The nanobody studied here covers a patch of helices and neighbouring loops on ArsD, an arsenical resistance operon repressor from Cedecea, where hydrophobic side chains mix with polar groups and exposed backbone. All structures are models, and computation, not experiment, decides whether a swap strengthens binding, weakens it or leaves it alone.

Target: MSRIEIYEAAGCCATSSVNVQRSDLQWNADLDWAKQNGIAIQRYNLAKNPASFINNPIVKNVLNDVGSGALPVVLVDGVLAMSGTRPARADLARWANVPFTQDWEQHDAEPRCCTIPRQP

Starting nanobody: QVKLEESGGGLVQAGGSLRLSCAASGRTSSIIAIGWFRQTPGKERELVAAIFRARGSTHYADSVKGRFTISRDNAKSTVYLQMNSLKPEDTAVYYCAAMTPYDTDFYWGPGTQVTVSS

A model of the two together, with the target as the first chain:
């Protein structure tokens, strides 16, 4: 099973605040899904783990070429696999050699069309 | 090889503003990014804001977004942190730091104290 490392920006307001909260919720759900499926991911946050960024020459090279838009940076077994976009569940499963059936997050697909946790 | 010097710290009342400056000298053309970090006693340094050479892109910690603005004056090799709507929890020593392609450590300035009174 491959080693997946993800270097992320700290928080949501690097360039735009609009809709960042929704994408962060989806990302957290994808990471929870990965954990439930035995996919080990090491995460580094620029705000909390800056030394991890400076000590990795692959990450520094991408940041030098692209700037903060390079984040998130994904390394698989120490090799650059993805940059600038959060990986989908299919990507994570492929890198970890885990079988993947399309995961339909149906919590918001409840028949009443209303979102949980509020029951409008 | 790179030297950084902060200025602009001090005492300010909550709700007030300060502007920090980070003047870079030496091999400034090698700098990939300059960031502002802050540290309170007993805690590790945390990144507050960063500005990258590539495309001038910026990054902010959640705790300061919408209140702090990082900017760069290309002609003066100086990076600024405009801090507005200051809160007592912003009290810390603020350090500027430079990332370079070849060095495995940041170049750090000596730090400047920011104290926000309630």
């Amino acid at each position: 099973m491959s080693r997946i490392e993800i270097y992320e920006a700290a928080g949501c307001c690097a360039t735009s605040s609009v809709n960042v909260q929704r994408s962060d919720l989806q990302w957290n759900a994808d990471l929870d899904w990965a954990k439930q499926n035995g996919i080990a991911i090491q995460r580094y946050n620029l705000a909390k783990n800056p030394a991890s960024f400076i000590n990795n020459p692959i990450v520094k090279n991408v940041l030098n070429d692209v700037g903060s838009g390079a984040l998130p940076v994904v390394l698989v077994d120490g090799v650059l696999a993805m940059s600038g976009t959060r990986p989908a569940r299919a990507d994570l499963a492929r890198w970890a050699n885990v079988p993947f059936t399309q995961d339909w997050e149906q919590h918001d697909a409840e028949p009443r069309c209303c979102t949980i946790p509020r029951q409008p | 090889q790179v030297k950084l010097e902060e200025s602009g710290g001090g005492l300010v009342q909550a709700g007030g503003s300060l502007r920090l400056s980070c003047a870079a000298s030496g091999r400034t053309s090698s700098i990939i990014a300059i960031g502002w970090f802050r540290q309170t006693p007993g805690k590790e340094r945390e990144l507050v804001a960063a500005i990258f050479r590539a495309r001038g892109s910026t990054h902010y910690a959640d705790s300061v977004k919408g209140r702090f603005t990082i900017s760069r004056d290309n002609a003066k090799s100086t990076v600024y942190l405009q801090m507005n709507s200051l809160k007592p929890e912003d009290t810390a020593v603020y350090y500027c730091a430079a990332m370079t392609p070849y060095d495995t450590d940041f170049y750090w300035g000596p730090g400047t104290q920011v104290t926000v009174s309630s």

Numbering is sequential along each chain, not by an antibody scheme. At the start, the binder's CDR1 meets target N64, CDR2 reaches target L63, V66–S68, A9, A10 and L46, and CDR3 lies against target P50, I54 and K60. Binder framework residues F37 and L47 cover target P50, L46 and A47. Swaps are always in the binder, and each variant is compared with the baseline, the best design so far.

The first swap, A54P, replaces a CDR2 alanine that rests against target V66. The variant is predicted to bind far worse, and the model cannot place it reliably. Proline restricts the backbone and removes its amide hydrogen, which may distort the loop.

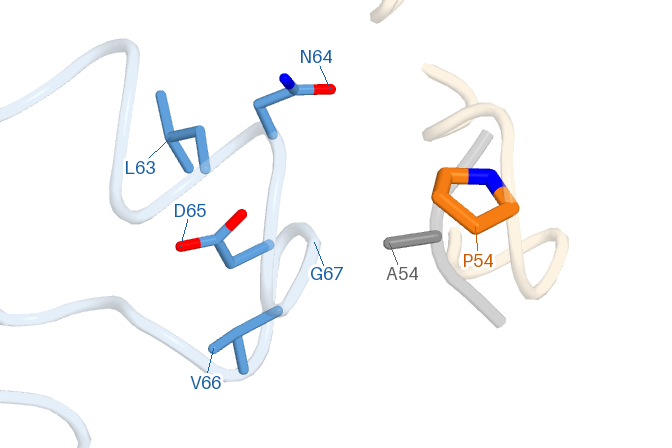
A54P overlaid on the baseline pose beside target L63–G67, with the old side chain gray, the new one orange and target residues blue. Only one of the repeated predictions is pictured each time, with dashes for its possible hydrogen bonds; some don't hold up in repeat predictions, and the text doesn't count them.

P101G alters a CDR3 proline whose backbone hydrogen-bonds to target K60. The result is a predicted loss, with no dependable binding geometry. Glycine could make the same bond, but without a side chain it may leave this position too mobile.

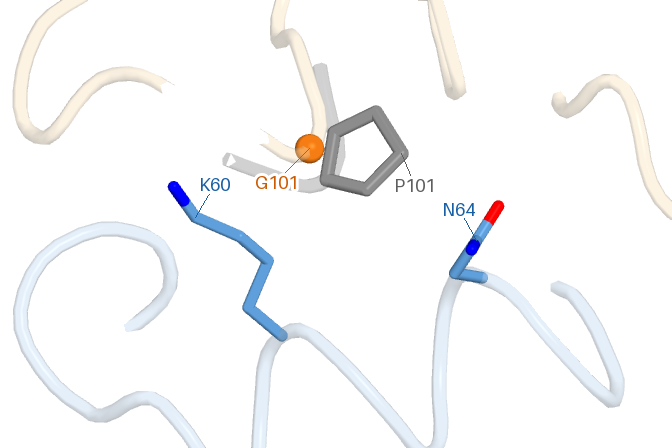
P101G with target K60 and N64.

R53I replaces a CDR2 arginine that has no persistent contact with the target. It comes out far behind in the prediction, and its placement is uncertain. The contacts do not explain this, though a branched hydrophobic residue may suit the loop poorly.

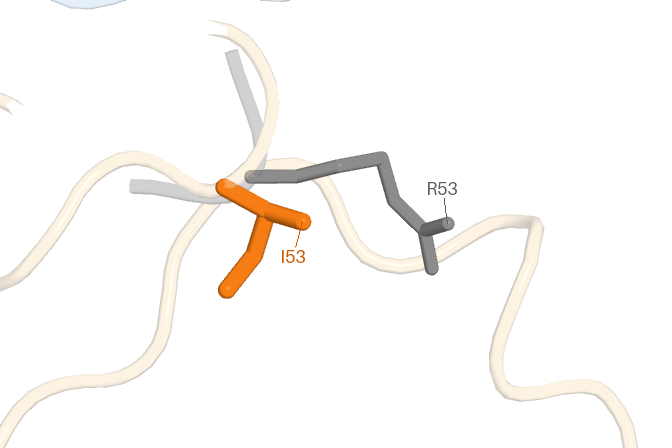
R53I, with no target residue near enough to be drawn.

In CDR3, T104A shortens a threonine that only grazes target I54 and N55. This is a much poorer predicted binder, with no settled pose. Such light contact hardly accounts for the loss, so threonine may help shape the loop.

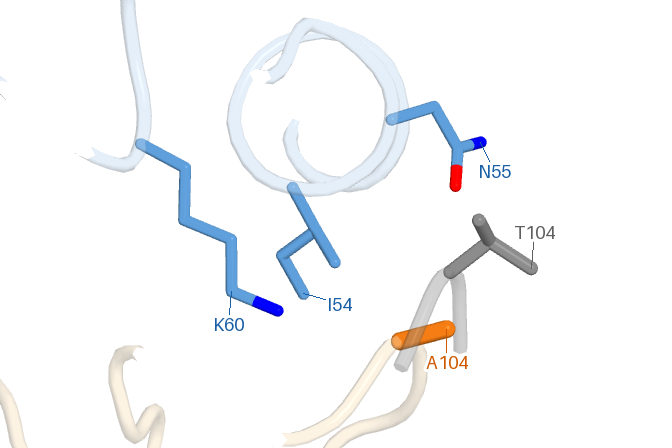
T104A with target I54, N55 and K60.

T104M puts a longer, flexible side chain at that same lightly touching position. The predicted loss is again large and the docking unreliable. Since both smaller and larger replacements suffer, threonine's hydroxyl or branched shape may be what matters.

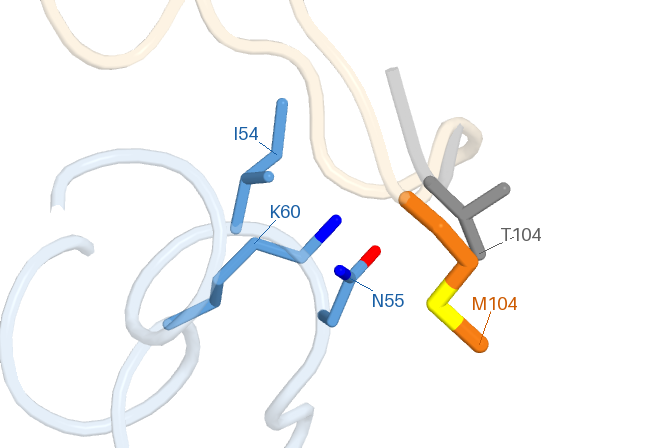
T104M overlaid on the baseline pose, with target I54, N55 and K60.

A33L+P101R changes a CDR1 alanine with no lasting target contact, together with the proline bonded to target K60. The pair is predicted to bind better and becomes the baseline. R101 keeps the backbone bond and adds contact with target N64, while L33 makes no regular contact. Binder I32 gains target L63, whereas binder H59 loses target L46 and binder D62 loses target G11. Arginine's reach may help, as may leucine's support of the loops, but neither swap is tested alone.

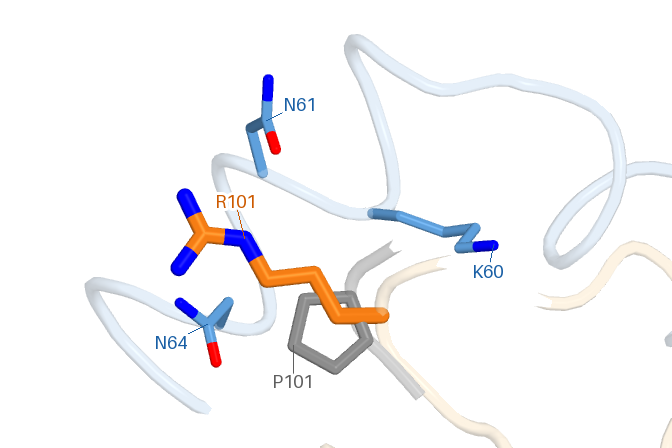
P101R with target K60, N61 and N64.

R55K exchanges a CDR2 arginine that hydrogen-bonds to the backbone of target V66. Predicted binding is about the same, so the baseline stays. Lysine keeps the charge but only brushes V66, suggesting that the bond is dispensable.

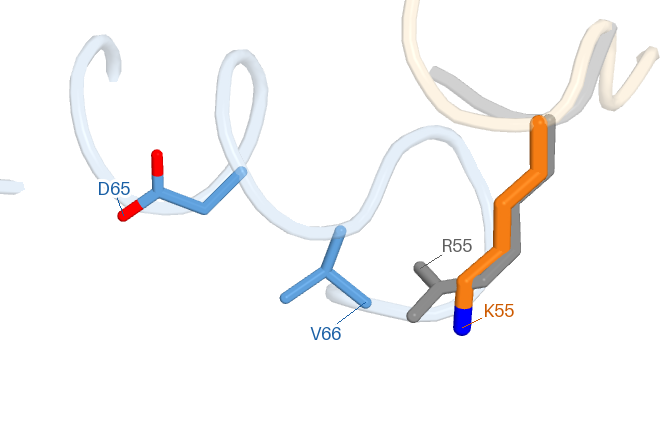
R55K with target D65 and V66.

I32S changes a CDR1 isoleucine nestled against target K60, L63 and N64. The prediction puts it far behind and offers no trustworthy pose. Small, polar serine probably cannot fill the space against the leucine and the nonpolar stem of the lysine.

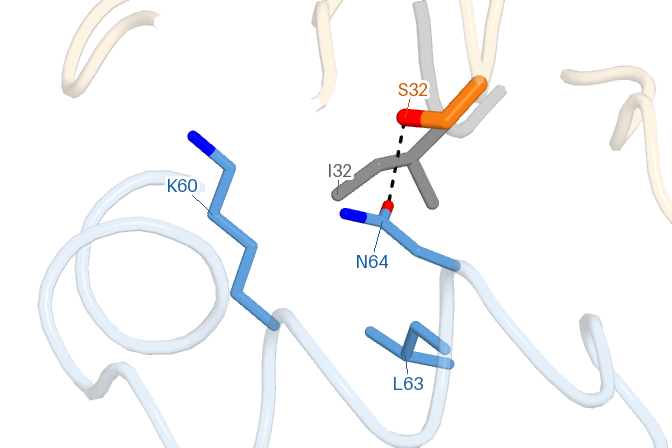
I32S with target K60, L63 and N64.

D103W replaces a CDR3 aspartate whose backbone hydrogen-bonds to target K60. A large predicted loss follows, and the arrangement of the complex becomes uncertain. Tryptophan's bulk may disturb the loop, or the negative charge may be missed near the lysine.

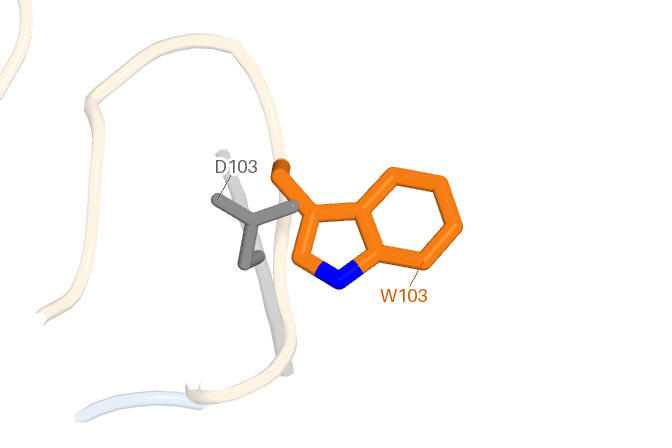
D103W, with no target residue near enough to be drawn.

Y102F removes the hydroxyl from a CDR3 tyrosine in marginal contact with target K60. The variant is essentially level in the prediction and is not kept. Phenylalanine touches K60 just as lightly, so the hydroxyl appears to add little.

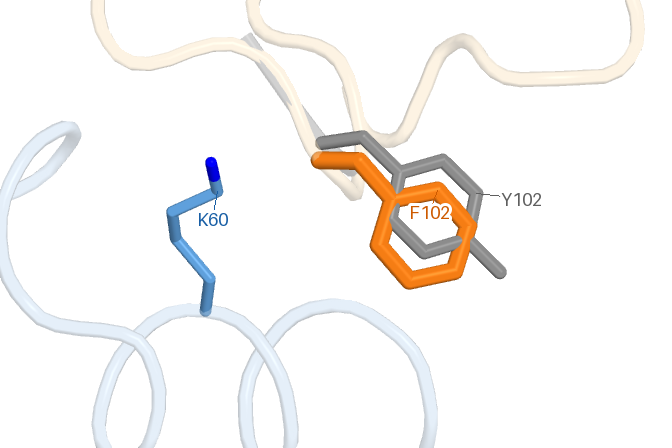
Y102F with target K60.

M99F swaps a CDR3 methionine that now lies against target F53 and I54. It is predicted to bind much worse, and no convincing pose emerges. Both residues are hydrophobic, but a rigid ring may not fit where methionine can bend.

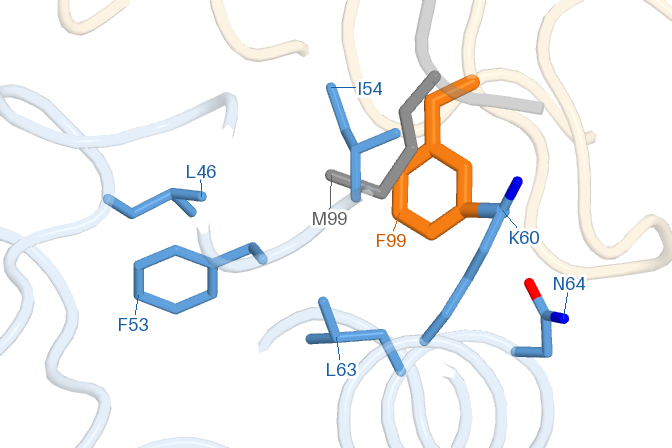
M99F with target L46, F53, I54, K60, L63 and N64.

A54R places a long, charged side chain where alanine meets target V66. This is a poorer predicted binder. R54 contacts target D65 and V66 and hydrogen-bonds to the backbone of N64 and D65, and binder L47 gains a backbone bond with target A47. However, binder R53 loses a hydrogen bond that it makes to target N64 in the current baseline. The larger residue may gain its contacts at its neighbour's expense.

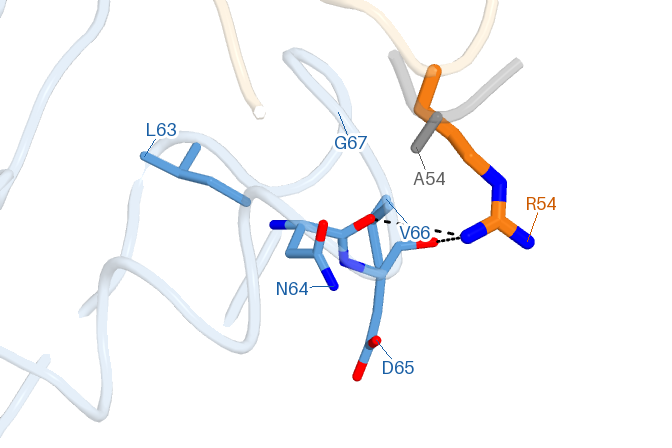
A54R with target L63–G67.

H59Y replaces a CDR2 histidine that touches target A9 and A10 and hydrogen-bonds to the A10 backbone. There is no clear predicted change, and histidine is retained. Tyrosine sits against target A9 and A47, perhaps making up for the lost bond with nonpolar contact.

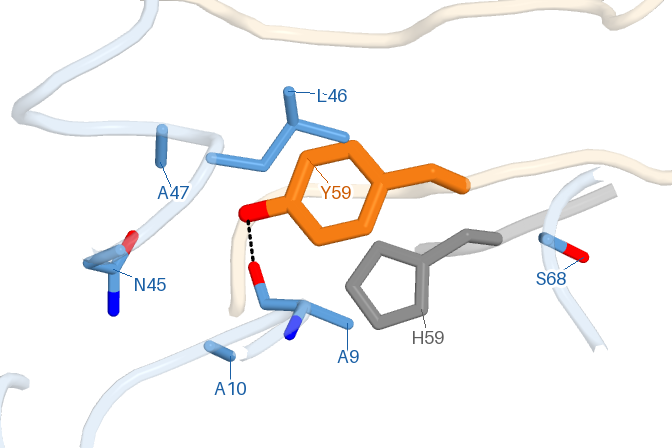
H59Y with target A9, A10, N45–A47 and S68.

R55K+S57D changes the arginine bonded to the target V66 backbone and a CDR2 serine that hydrogen-bonds to the side chain and backbone of target S68. Predicted binding roughly matches the baseline, which stands. K55 again only skims V66, while D57 preserves the bonds to S68 and sits more closely against it. Either small polar residue seems able to serve here.

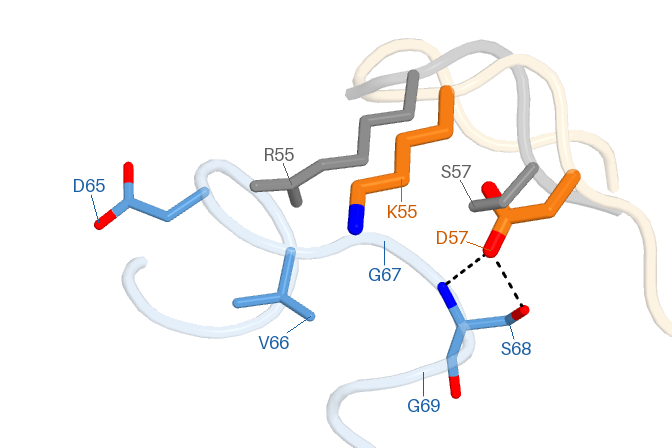
S57D and R55K with target D65–G69.

A54P is now applied to the baseline carrying A33L+P101R, where the alanine still touches target V66. It comes out far behind in the prediction, without a reliable placement. The repeated result suggests a local conflict between proline and the CDR2 backbone.

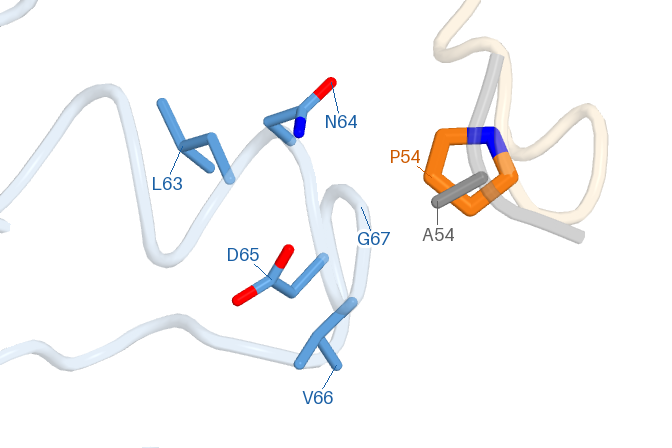
A54P with target L63–G67.

A54F instead offers an aromatic ring in place of the alanine beside target V66. The variant is predicted to bind worse. F54 spreads over target D65, V66 and G67, but binder R55 loses its bond to the V66 backbone. That bond seemed dispensable in R55K, so the likelier cause is bulk shifting the loop, as with A54R.

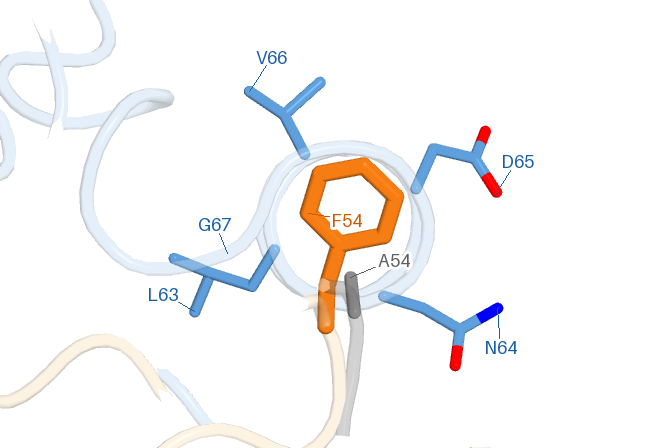
A54F with target L63–G67.

R55K+T104A changes both the arginine bonded to target V66 and the threonine at the edge of target I54 and N55. The combination is a predicted loss. K55 makes only faint contact with V66, as does A104 with I54 and N55. Because R55K alone is neutral and T104A was unfavorable in the starting design, the threonine swap is the likelier cause.

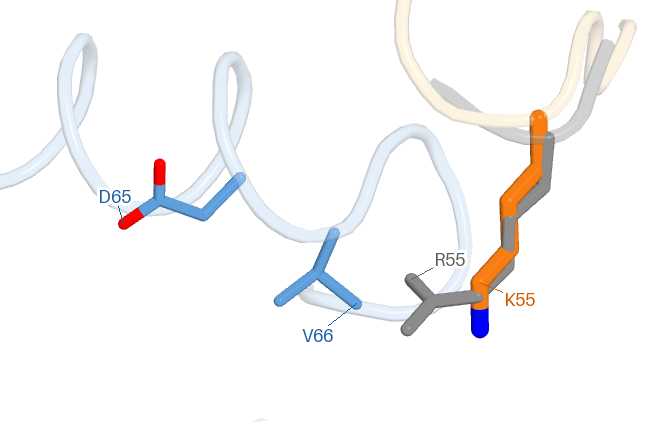
R55K with target D65 and V66.

T100G removes the side chain of a CDR3 threonine whose backbone hydrogen-bonds to target K60. This variant is predicted to bind far better and becomes the baseline. G100 gives up that bond and only grazes target I54 and K60, but the framework contacts shift. Binder E44 meets target K48 in a salt bridge, and binder R45 hydrogen-bonds to the target A47 backbone. Meanwhile, binder L47 leaves target L46 and A47, and binder H59 no longer rests against target A10. Glycine may let CDR3 relax so that the whole nanobody seats differently.

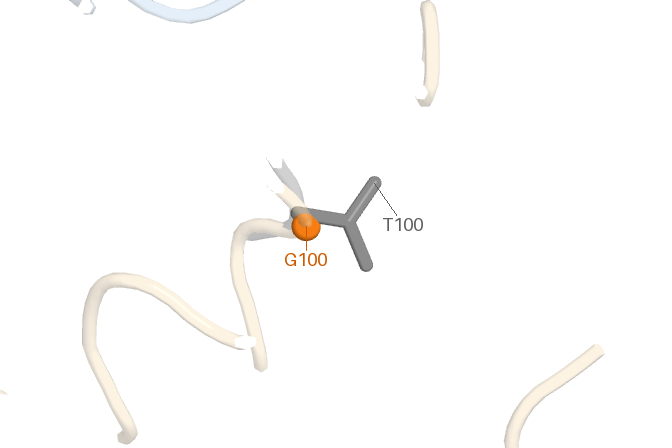
T100G, with no target residue near enough to be drawn.

The best design overall carries A33L+T100G+P101R. It is a far better predicted binder than the starting nanobody, and its interface is modelled with confidence.

Final nanobody: QVKLEESGGGLVQAGGSLRLSCAASGRTSSIILIGWFRQTPGKERELVAAIFRARGSTHYADSVKGRFTISRDNAKSTVYLQMNSLKPEDTAVYYCAAMGRYDTDFYWGPGTQVTVSS

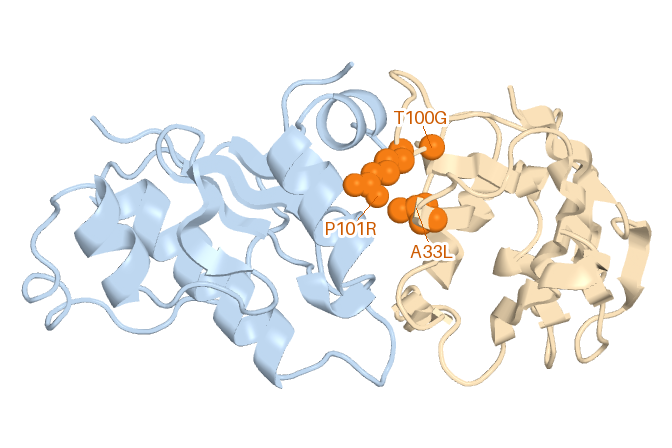
The final complex, with the target pale blue, the binder pale orange and side chains that differ from the start as orange spheres.

Against this target, the predictions favor well-fitted hydrophobic side chains on the helical surface: binder I32 against target K60, L63 and N64, and flexible M99 against target F53, I54 and L63. Binder F106 also covers target P50 and I54, though it was never varied. In CDR3 they favor glycine at 100, R101 (tested only with L33) and D103, with the backbones of the latter two bonded to target K60, and T104, whose backbone bonds to target N55 in the final model.

In CDR2 the predictions favor a small alanine at 54 against target V66, R53 over isoleucine, and a small polar residue at 57 bonding to target S68. Lysine at 55, tyrosine at 59 and, in CDR3, phenylalanine at 102 are tolerated. The final model also sets binder E44 against target K48 and binder F37 on target L46 and A47, and it leaves binder D62 near the like-charged target D24; none of these was tested by a swap. The predictions argue against proline or bulk at 54, serine at 32, large rings at 99 or 103, glycine at 101, and alanine or methionine at 104.